The target was histidinol dehydrogenase from Alphaproteobacteria, possibly just one domain of it, and the binder was a nanobody. Every structure and binding call here came from prediction, and none from measurement.

Target sequence: MFQLTSFEEIAGVTHGIEVLNPSLVARIRRAADQLNRHEIAAHLADAIIEAADAAHVRSFEEAQFGEASADAVVDCEYHDELAAAWSLVAAEHQLVSPDLLFGLDGLVH

Starting design: QVQLVESGGGLVQAGGSLRLSCAASGFSSNPRITAWYRQAPGKEREWVAAIVLFGFLIKYADSVKGRFTISRDNAKNTVYLQMNSLKPEDTAVYYCYVYSGSTYWGQGTQVTVSA

Folding the sequences together gives this model.
Amino acid sequence: MFQLTSFEEIAGVTHGIEVLNPSLVARIRRAADQLNRHEIAAHLADAIIEAADAAHVRSFEEAQFGEASADAVVDCEYHDELAAAWSLVAAEHQLVSPDLLFGLDGLVH
Amino acid sequence: QVQLVESGGGLVQAGGSLRLSCAASGFSSNPRITAWYRQAPGKEREWVAAIVLFGFLIKYADSVKGRFTISRDNAKNTVYLQMNSLKPEDTAVYYCYVYSGSTYWGQGTQVTVSA
């Protein structure tokens, strides 16, 4: 089971994404308001899986072709932002554990 | 469970052709990466050809460009490597590779190209 902690307790920065697109966040909040907690968790899990898949494709291209294609880079950026937005909304619905954000480097809350 | 089974390897004279197949059981969707690798005795496994980005990016190693063609038949869940103008230096065990959430390798099929 994947759990994320609140971004407010870490400098408000998802890795490599400092400011989320407000339109994207608003759209995901509206979608989440129509969902139960299991459905929100599923969307977050899917977003994280898609981001990991995009990262794997980018890494494969870099390793085998010497560089990543523009499409692979854009795909990574899109899915990273989507995963970050669902993480934020999941935190607002109390699906995010502080331990995930504060578990980096062994922090205890 | 996904299983990958290669076939089509064998012995062929230089200048000849072979078509390798990689049939997937449990292969239910368009994978993000499908590739062929090869390994000659005493050498590192090397990439040969790949289909990436849902089939729209196809790339080849320089040593096989113009001679080898990778393709996929989604209806049969099968990936092919058409190898033309074969050279003795193409002699290797050829491996099918698929990435779809996880990495999968086939068992390998021997290709031997005699002078």
């Amino acid at each position: 089971m994947f759990q994320l902690t609140s971004f407010e307790e870490i400098a408000g920065v998802t890795h490599g994404i400092e400011v989320l697109n407000p339109s994207l966040v608003a759209r995901i909040r509206r979608a989440a308001d129509q969902l139960n907690r299991h459905e929100i968790a599923a969307h977050l899990a899917d977003a994280i899986i898609e981001a990991a898949d995009a990262a794997h494709v980018r890494s494969f291209e870099e390793a085998q072709f010497g560089e990543a294609s523009a499409d692979a880079v854009v795909d990574c950026e899109y899915h990273d932002e989507l995963a970050a937005a669902w993480s934020l909304v999941a935190a607002e619905h109390q699906l995010v554990s502080p331990d995930l954000l504060f578990g980096l480097d062994g922090l205890v809350h | 469970q996904v299983q990958l089974v290669e076939s089509g390897g064998g012995l062929v004279q230089a200048g000849g052709s072979l078509r390798l197949s990689c049939a997937a059981s449990g292969f239910s969707s368009n994978p993000r990466i499908t590739a062929w690798y090869r390994q000659a005795p005493g050498k590192e496994r090397e990439w040969v050809a790949a289909i990436v980005l849902f089939g729209f990016l196809i790339k080849y190693a320089d040593s096989v460009k113009g001679r080898f063609t990778i393709s996929r038949d989604n209806a049969k869940n099968t990936v092919y490597l058409q190898m033309n103008s074969l050279k003795p230096e193409d002699t290797a065990v050829y491996y099918c590779y698929v990435y779809s959430g996880s990495t999968y390798w086939g068992q390998g099929t021997q290709v031997t190209v005699s002078a």

Residues are numbered sequentially along each chain, not by an antibody scheme.

The starting design sat against a largely helical surface with an acidic end and a hydrophobic end. At the acidic end, Arg32 of the binder's CDR1 formed salt bridges with the target's Glu50, Asp53 and Asp75. From CDR3, Tyr99 hydrogen-bonded to the target's Asp53, and Tyr97 to its His56. Toward the other end, the target's Val57, Phe60 and Phe65 were covered by the binder's Ile33 from CDR1, Trp47 from the framework, and Ala50, Val52, Leu57 and Lys59 from CDR2.

Each design was made from the best one so far, called the baseline, and compared with it.

## Design 1: Thr103

Glutamate in place of the binder's Thr103 was assessed, and the design was predicted to outperform the baseline. In CDR3, threonine had only grazed the target's His56, whereas glutamate lay against it. The longer side chain probably helped by reaching the ring, since no salt bridge was seen. This design became the baseline.

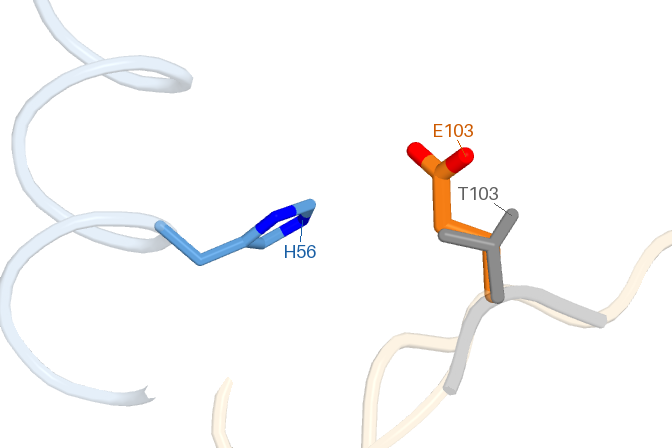
Glutamate in place of Thr103 beside the target's His56, with the old side chain gray, the new one orange and target residues blue, as in all close-ups. Only one of the repeated predictions is pictured each time, with dashes for its possible hydrogen bonds; a bond that most other predictions lack is treated as absent in the text.

## Design 2: Tyr99

What threonine in place of the binder's Tyr99 did was sharply reduce predicted binding. The tyrosine had hydrogen-bonded to the target's Asp53 and rested against both Asp53 and His56. The variant could not be placed reliably on the target. Threonine keeps a hydroxyl, but was probably too short to span the same gap. Tyr99 stayed.

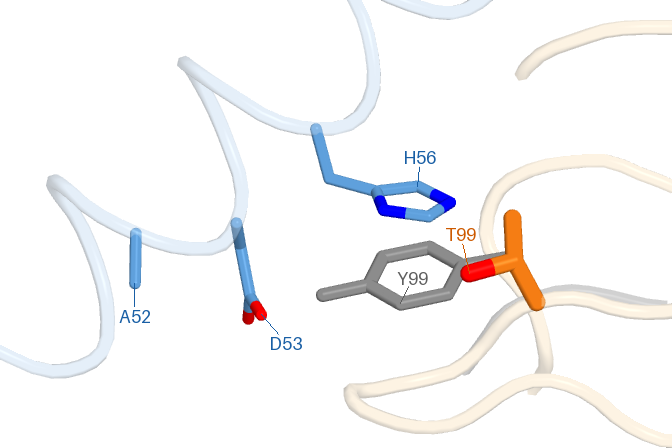
Threonine in place of Tyr99, laid onto the earlier pose near the target's Ala52, Asp53 and His56.

## Design 3: Val52

After isoleucine went in place of its Val52, the binder likely bound far more loosely. The valine had nestled against the target's Phe60, Glu61 and Phe65, and the variant had no dependable pose. Isoleucine is just one carbon larger, so this baseline may have had little room there, though the contacts did not establish a clash. The edit was dropped.

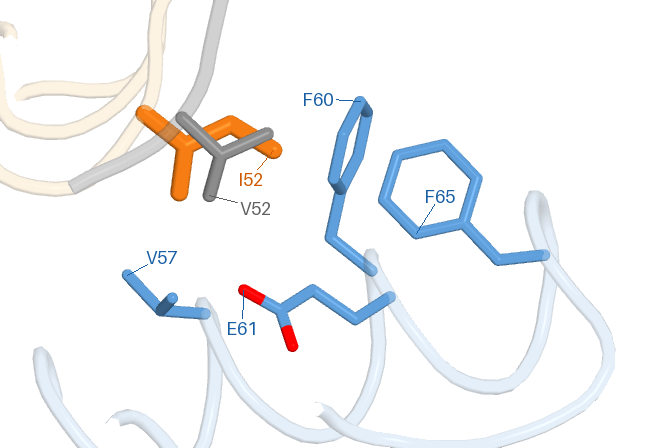
Isoleucine in place of Val52, with the target's Val57, Phe60, Glu61 and Phe65.

## Design 4: Arg32, Leu57 and Tyr99

With leucine in place of Arg32, tyrosine in place of Leu57 and glutamate in place of Tyr99, the binder was predicted to fall far short of the baseline. No convincing complex emerged. Arg32 had been paired with the target's Glu50 and Asp53, and Leu57 had leaned on its Phe65. The edits removed a positive charge from an acidic patch and put a negative one beside it, an unpromising combination, but blame could not be apportioned. None was kept.

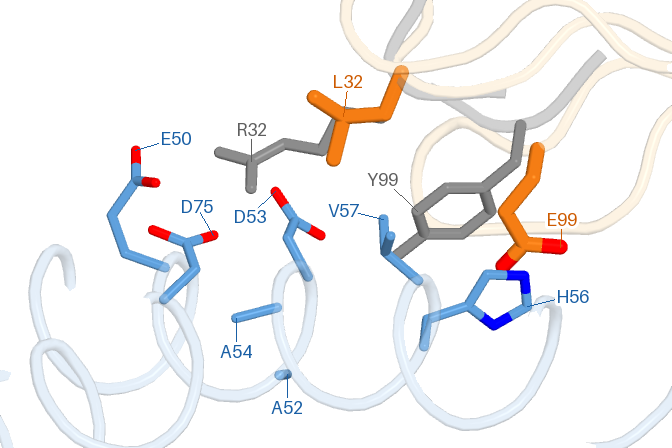
Leucine in place of Arg32 and glutamate in place of Tyr99, laid onto the earlier pose near the target's Glu50, Asp53, His56 and Asp75.

## Design 5: Phe56

Proline in place of the binder's Phe56 was flagged as probably indistinguishable from the baseline in binding. Neither residue made lasting contact with the target from this CDR2 position. The loop apparently tolerated proline's restricted backbone but gained nothing from it, and Phe56 was retained.

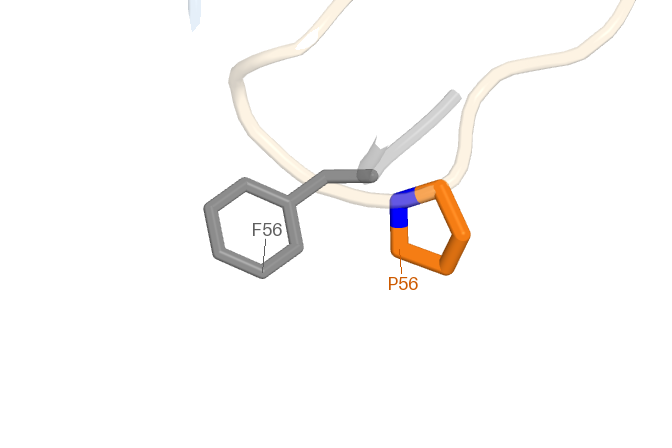
Proline in place of Phe56, with no target residue near enough to be drawn.

## Design 6: Leu57

Assessed with glutamate in place of its Leu57, the binder was expected to underperform the baseline. Leucine had covered part of the target's Phe65, and the variant's position on the target was uncertain. A carboxylate is costly to bury against a phenyl ring, which may explain the loss. The baseline stood.

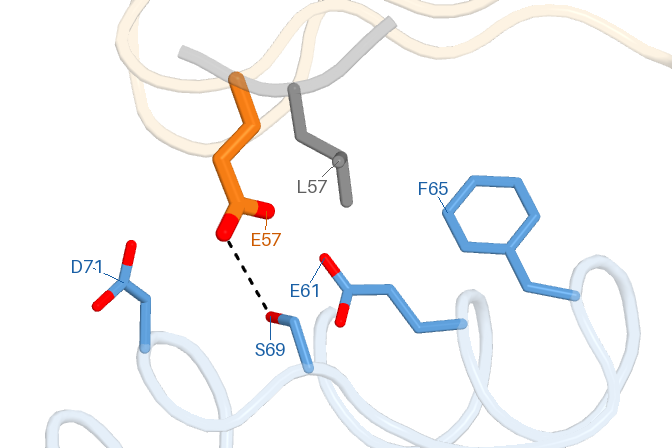
Glutamate in place of Leu57, with the target's Glu61, Phe65, Ser69 and Asp71.

## Design 7: Leu53, Lys59 and Tyr99

The effect of glutamate in place of Leu53, valine in place of Lys59 and serine in place of Tyr99 was a large drop in the binder's predicted affinity. Leu53 had touched the target's Val57, and Lys59 had lain along its Phe65. The variant found no settled pose. Given design 2, losing Tyr99 could have been enough, so little was learned about the other edits. All three were discarded.

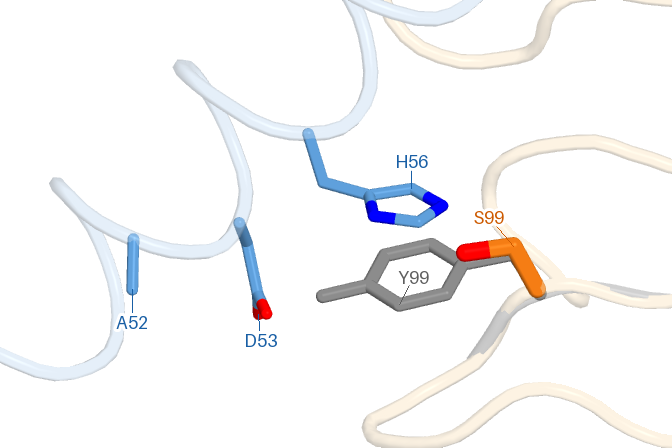
Serine in place of Tyr99, laid onto the earlier pose by the target's Ala52, Asp53 and His56.

## Design 8: Tyr99

With alanine put in place of its Tyr99, the binder likely bound much more weakly. No trustworthy pose remained. A methyl group can neither hydrogen-bond to the target's Asp53 nor cover His56 as the ring had, so the result suggested that the interface depended on this side chain. The tyrosine was kept.

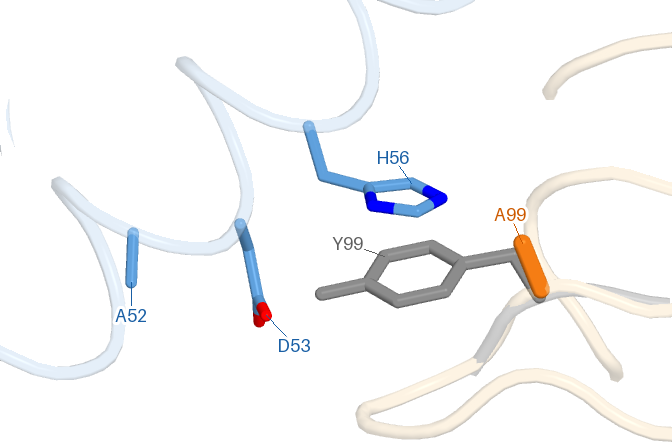
Alanine in place of Tyr99, overlaid on the earlier pose with the target's Ala52, Asp53 and His56.

## Design 9: Phe54

With valine in place of its Phe54, the binder far outperformed the baseline in the prediction. The phenylalanine, in CDR2, had held no consistent contact with the target. Valine settled against the target's Asp71, Ala72 and Asp75, extending the interface onto another helical stretch. A compact, branched side chain apparently fitted where the bulky ring could not. This design became the baseline.

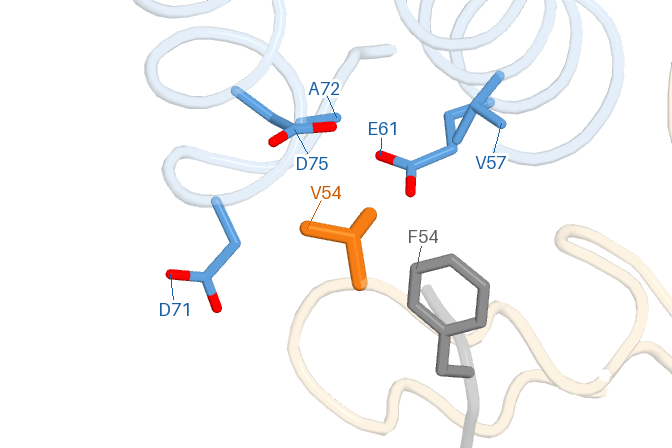
Valine in place of Phe54, with the old binder laid onto the new pose near the target's Asp71, Ala72 and Asp75.

## Design 10: Val52, Gly55 and Tyr99

Arginine in place of Val52, histidine in place of Gly55 and threonine in place of Tyr99 together flagged the binder as probably far looser than the baseline. It could not be docked with any certainty. Val52 had sat against the target's Phe60 and Phe65, an awkward place for a long, charged residue, and Gly55 had just brushed its Asp71. Threonine at 99 had already been damaging alone, so the other edits could not be judged. None went forward.

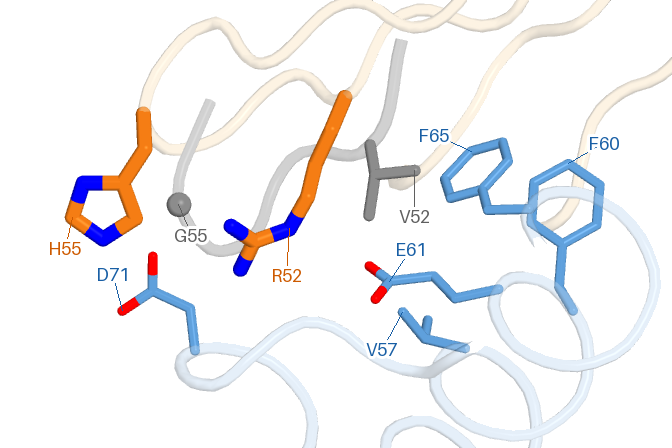
Arginine in place of Val52 and histidine in place of Gly55, laid onto the earlier pose near the target's Phe60, Phe65 and Asp71.

## Design 11: Tyr97

Glutamate in place of the binder's Tyr97 was assessed, and its predicted binding fell far below the baseline's. The tyrosine had hydrogen-bonded to the target's His56 while resting on Phe60, and no reliable complex formed without it. Glutamate can accept a hydrogen bond, but probably could not replace the ring against the hydrophobic Phe60. Tyr97 stayed.

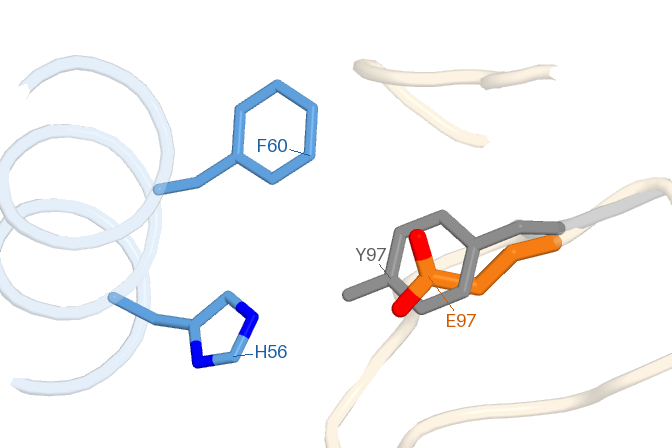
Glutamate in place of Tyr97, laid onto the earlier pose beside the target's His56 and Phe60.

## Design 12: Tyr99

What asparagine in place of the binder's Tyr99 did was greatly weaken modelled binding. The pose was left undetermined. An amide could in principle donate a hydrogen bond to the target's Asp53, but asparagine lacks tyrosine's reach and its broad face for His56. Polarity alone seemed insufficient, and the edit was set aside.

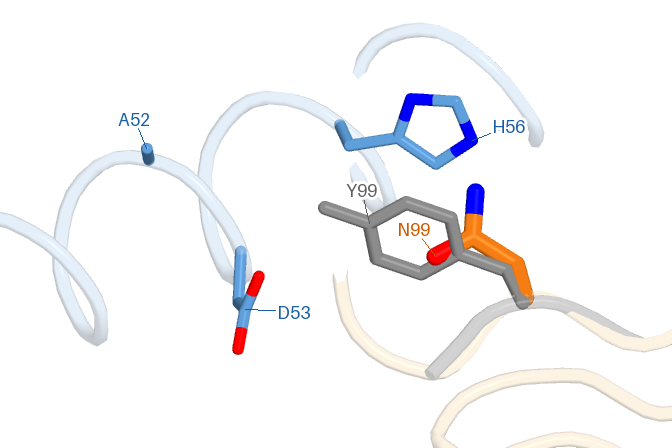
Asparagine in place of Tyr99, overlaid on the earlier pose near the target's Ala52, Asp53 and His56.

## Design 13: Val52

After isoleucine was put in place of Val52 on the current baseline, the binder likely bound as before. Both residues met the target's Phe60 and Phe65. The same edit had been very costly in design 3, before valine replaced Phe54. The binder's residue 52 had since lost its contact with the target's Glu61, so the loop may have shifted enough to admit an extra carbon. With no gain, Val52 remained.

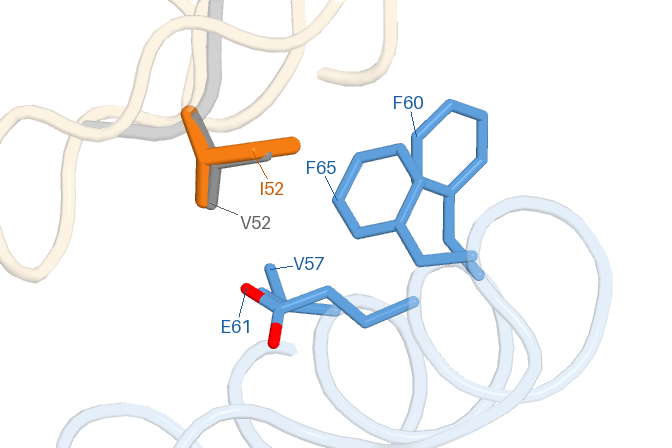
Isoleucine in place of Val52, among the target's Val57, Phe60, Glu61 and Phe65.

## Design 14: Arg32, Val54 and Tyr99

With lysine in place of Arg32, methionine in place of Val54 and lysine in place of Tyr99, the binder was computed to underperform the baseline by a wide margin. No credible pose was found. The edits disturbed Arg32's pairing with the target's Glu50, Val54's fit around Ala72, and Tyr99's hold on Asp53 and His56. Losing the tyrosine was again a sufficient explanation, though it was not isolated here. The baseline was unchanged.

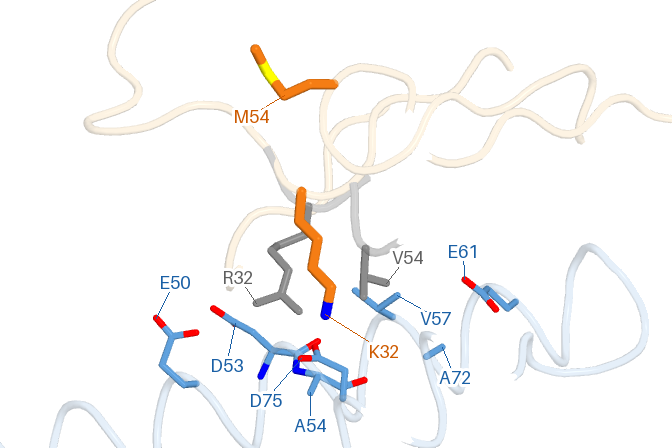
Lysine in place of Arg32 and methionine in place of Val54, laid onto the earlier pose near the target's Glu50, Asp53, Ala72 and Asp75.

## Design 15: Arg32

Lysine in place of the binder's Arg32, now alone, was flagged as probably binding on a par with the baseline. Lysine kept the salt bridge to the target's Glu50 but gave up arginine's contact with Asp53 and Val57. The positive charge therefore seemed to matter more than the shape of the group carrying it. The edit was not adopted at this point.

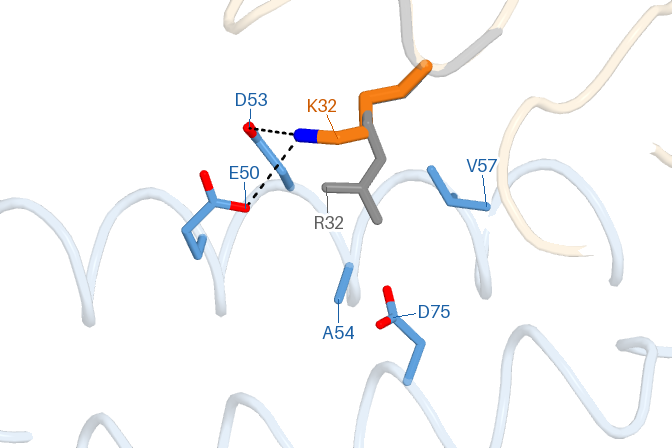
Lysine in place of Arg32, with the target's Glu50, Asp53, Val57 and Asp75.

## Design 16: Leu57

Assessed with isoleucine in place of its Leu57, the binder was predicted to perform like the baseline. Leucine's firm contact with the target's Phe65 gave way to light touches on Glu61, Phe65 and Ser69. Taken with design 6, this suggested that the position accepted a looser hydrophobic fit more readily than a negative charge. Leu57 was retained.

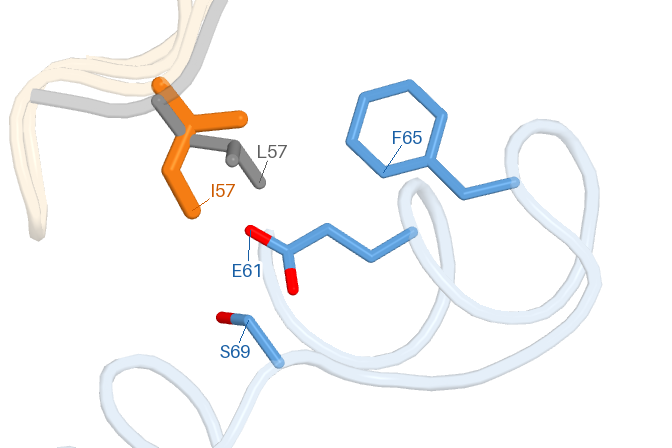
Isoleucine in place of Leu57, near the target's Glu61, Phe65 and Ser69.

## Design 17: Tyr99

The effect of leucine in place of the binder's Tyr99 was a steep fall in expected binding. The variant had no well-defined place on the target. Leucine offers hydrophobic bulk, but no flat ring for the target's His56 and no donor for its Asp53. Bulk alone seemed to serve no better than polarity alone, and the edit was dropped.

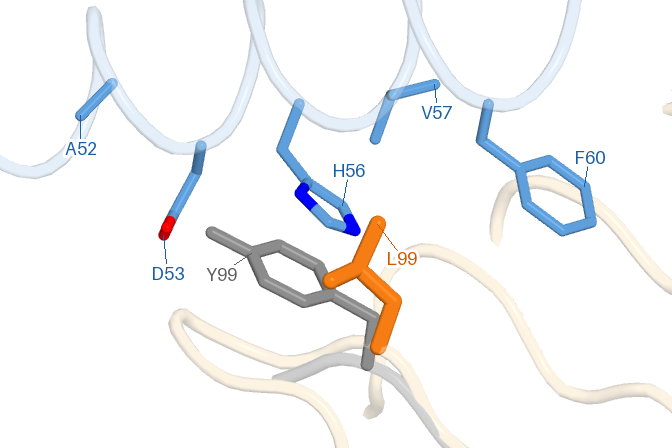
Leucine in place of Tyr99, laid onto the earlier pose with the target's Asp53, His56, Val57 and Phe60.

## Design 18: Ile33

After leucine went in place of its Ile33, the binder likely bound far more loosely. Isoleucine had fitted against the target's Val57 and Phe60, and the variant yielded no reliable pose. The two residues match in size and differ in branching, so shape probably mattered, either against the target or in supporting CDR1. Ile33 stayed.

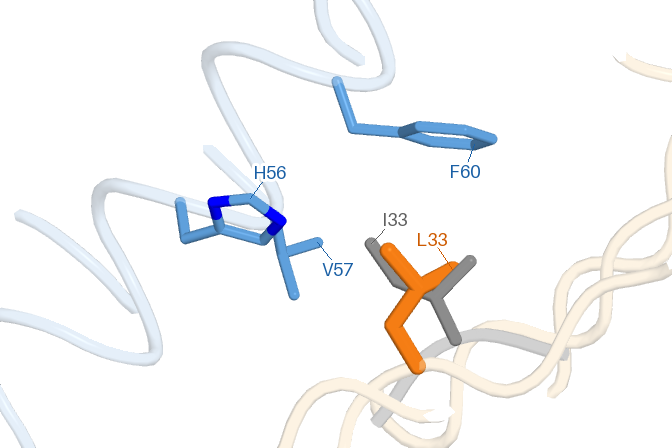
Leucine in place of Ile33, with the target's His56, Val57 and Phe60.

## Design 19: Arg32, Leu53 and Gly101

With lysine in place of Arg32, glutamate in place of Leu53 and arginine in place of Gly101, the binder was predicted to outperform the baseline. Lys32 kept the salt bridge to the target's Glu50 and touched Asp53. The binder's residue 53 had no steady contact in this baseline or after the edit. In CDR3, Gly101 had only skimmed the target's Asp53, whereas arginine lay along Ile49 and formed salt bridges with Glu50 and Asp53. That made Arg101 the likeliest source of the gain, although it was never tried alone. All three edits were kept.

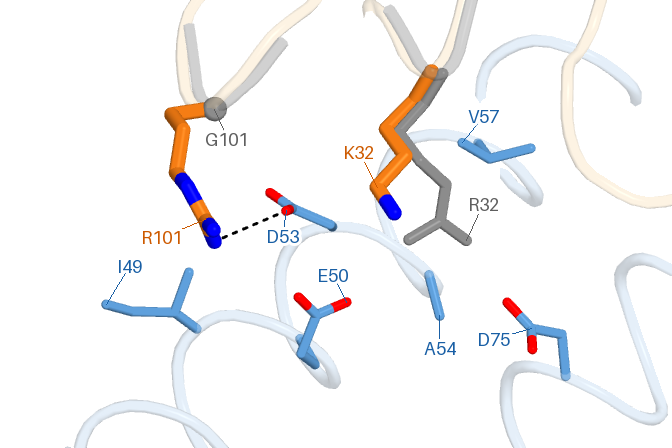
Lysine in place of Arg32 and arginine in place of Gly101, with the target's Ile49, Glu50, Asp53 and Asp75.

## The final design

Design 19 was the best overall: QVQLVESGGGLVQAGGSLRLSCAASGFSSNPKITAWYRQAPGKEREWVAAIVEVGFLIKYADSVKGRFTISRDNAKNTVYLQMNSLKPEDTAVYYCYVYSRSEYWGQGTQVTVSA

It carried Lys32, Glu53, Val54, Arg101 and Glu103, and was predicted to bind far better than the starting design, with a confidently modelled interface. The unedited framework residue Tyr37 also hydrogen-bonded to the target's Gln64 in this complex.

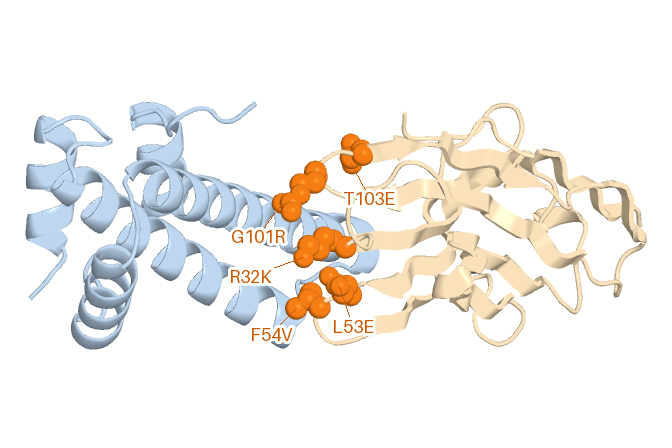
The whole final complex, with the target pale blue, the binder pale orange and the side chains that differ from the start as orange spheres.

## What the target wanted

Around the target's Asp53, His56 and Phe60, the predictions favored tyrosines at binder positions 97 and 99, each combining ring contact with a hydrogen bond. No other aromatic residue was tried there, so the two contributions were not separated. Glutamate at 103 added contact with His56. At the acidic Glu50 and Asp53, positive side chains were favored: arginine or lysine at 32, and probably arginine at 101.

Over the target's Val57, Phe60 and Phe65, the predictions favored closely fitting hydrophobic residues: isoleucine at binder position 33, valine at 52, and leucine or isoleucine at 57, alongside Trp47, Ala50 and the long side chain of Lys59. Compact valine at 54, against the target's Asp71, Ala72 and Asp75, gave the largest single gain.

The predictions argued against replacing either tyrosine with a non-aromatic residue, and against putting glutamate next to the target's phenylalanines. They also warned against assuming that a conservative edit is safe: leucine at 33 was very costly, and isoleucine at 52 was tolerated only once valine occupied 54.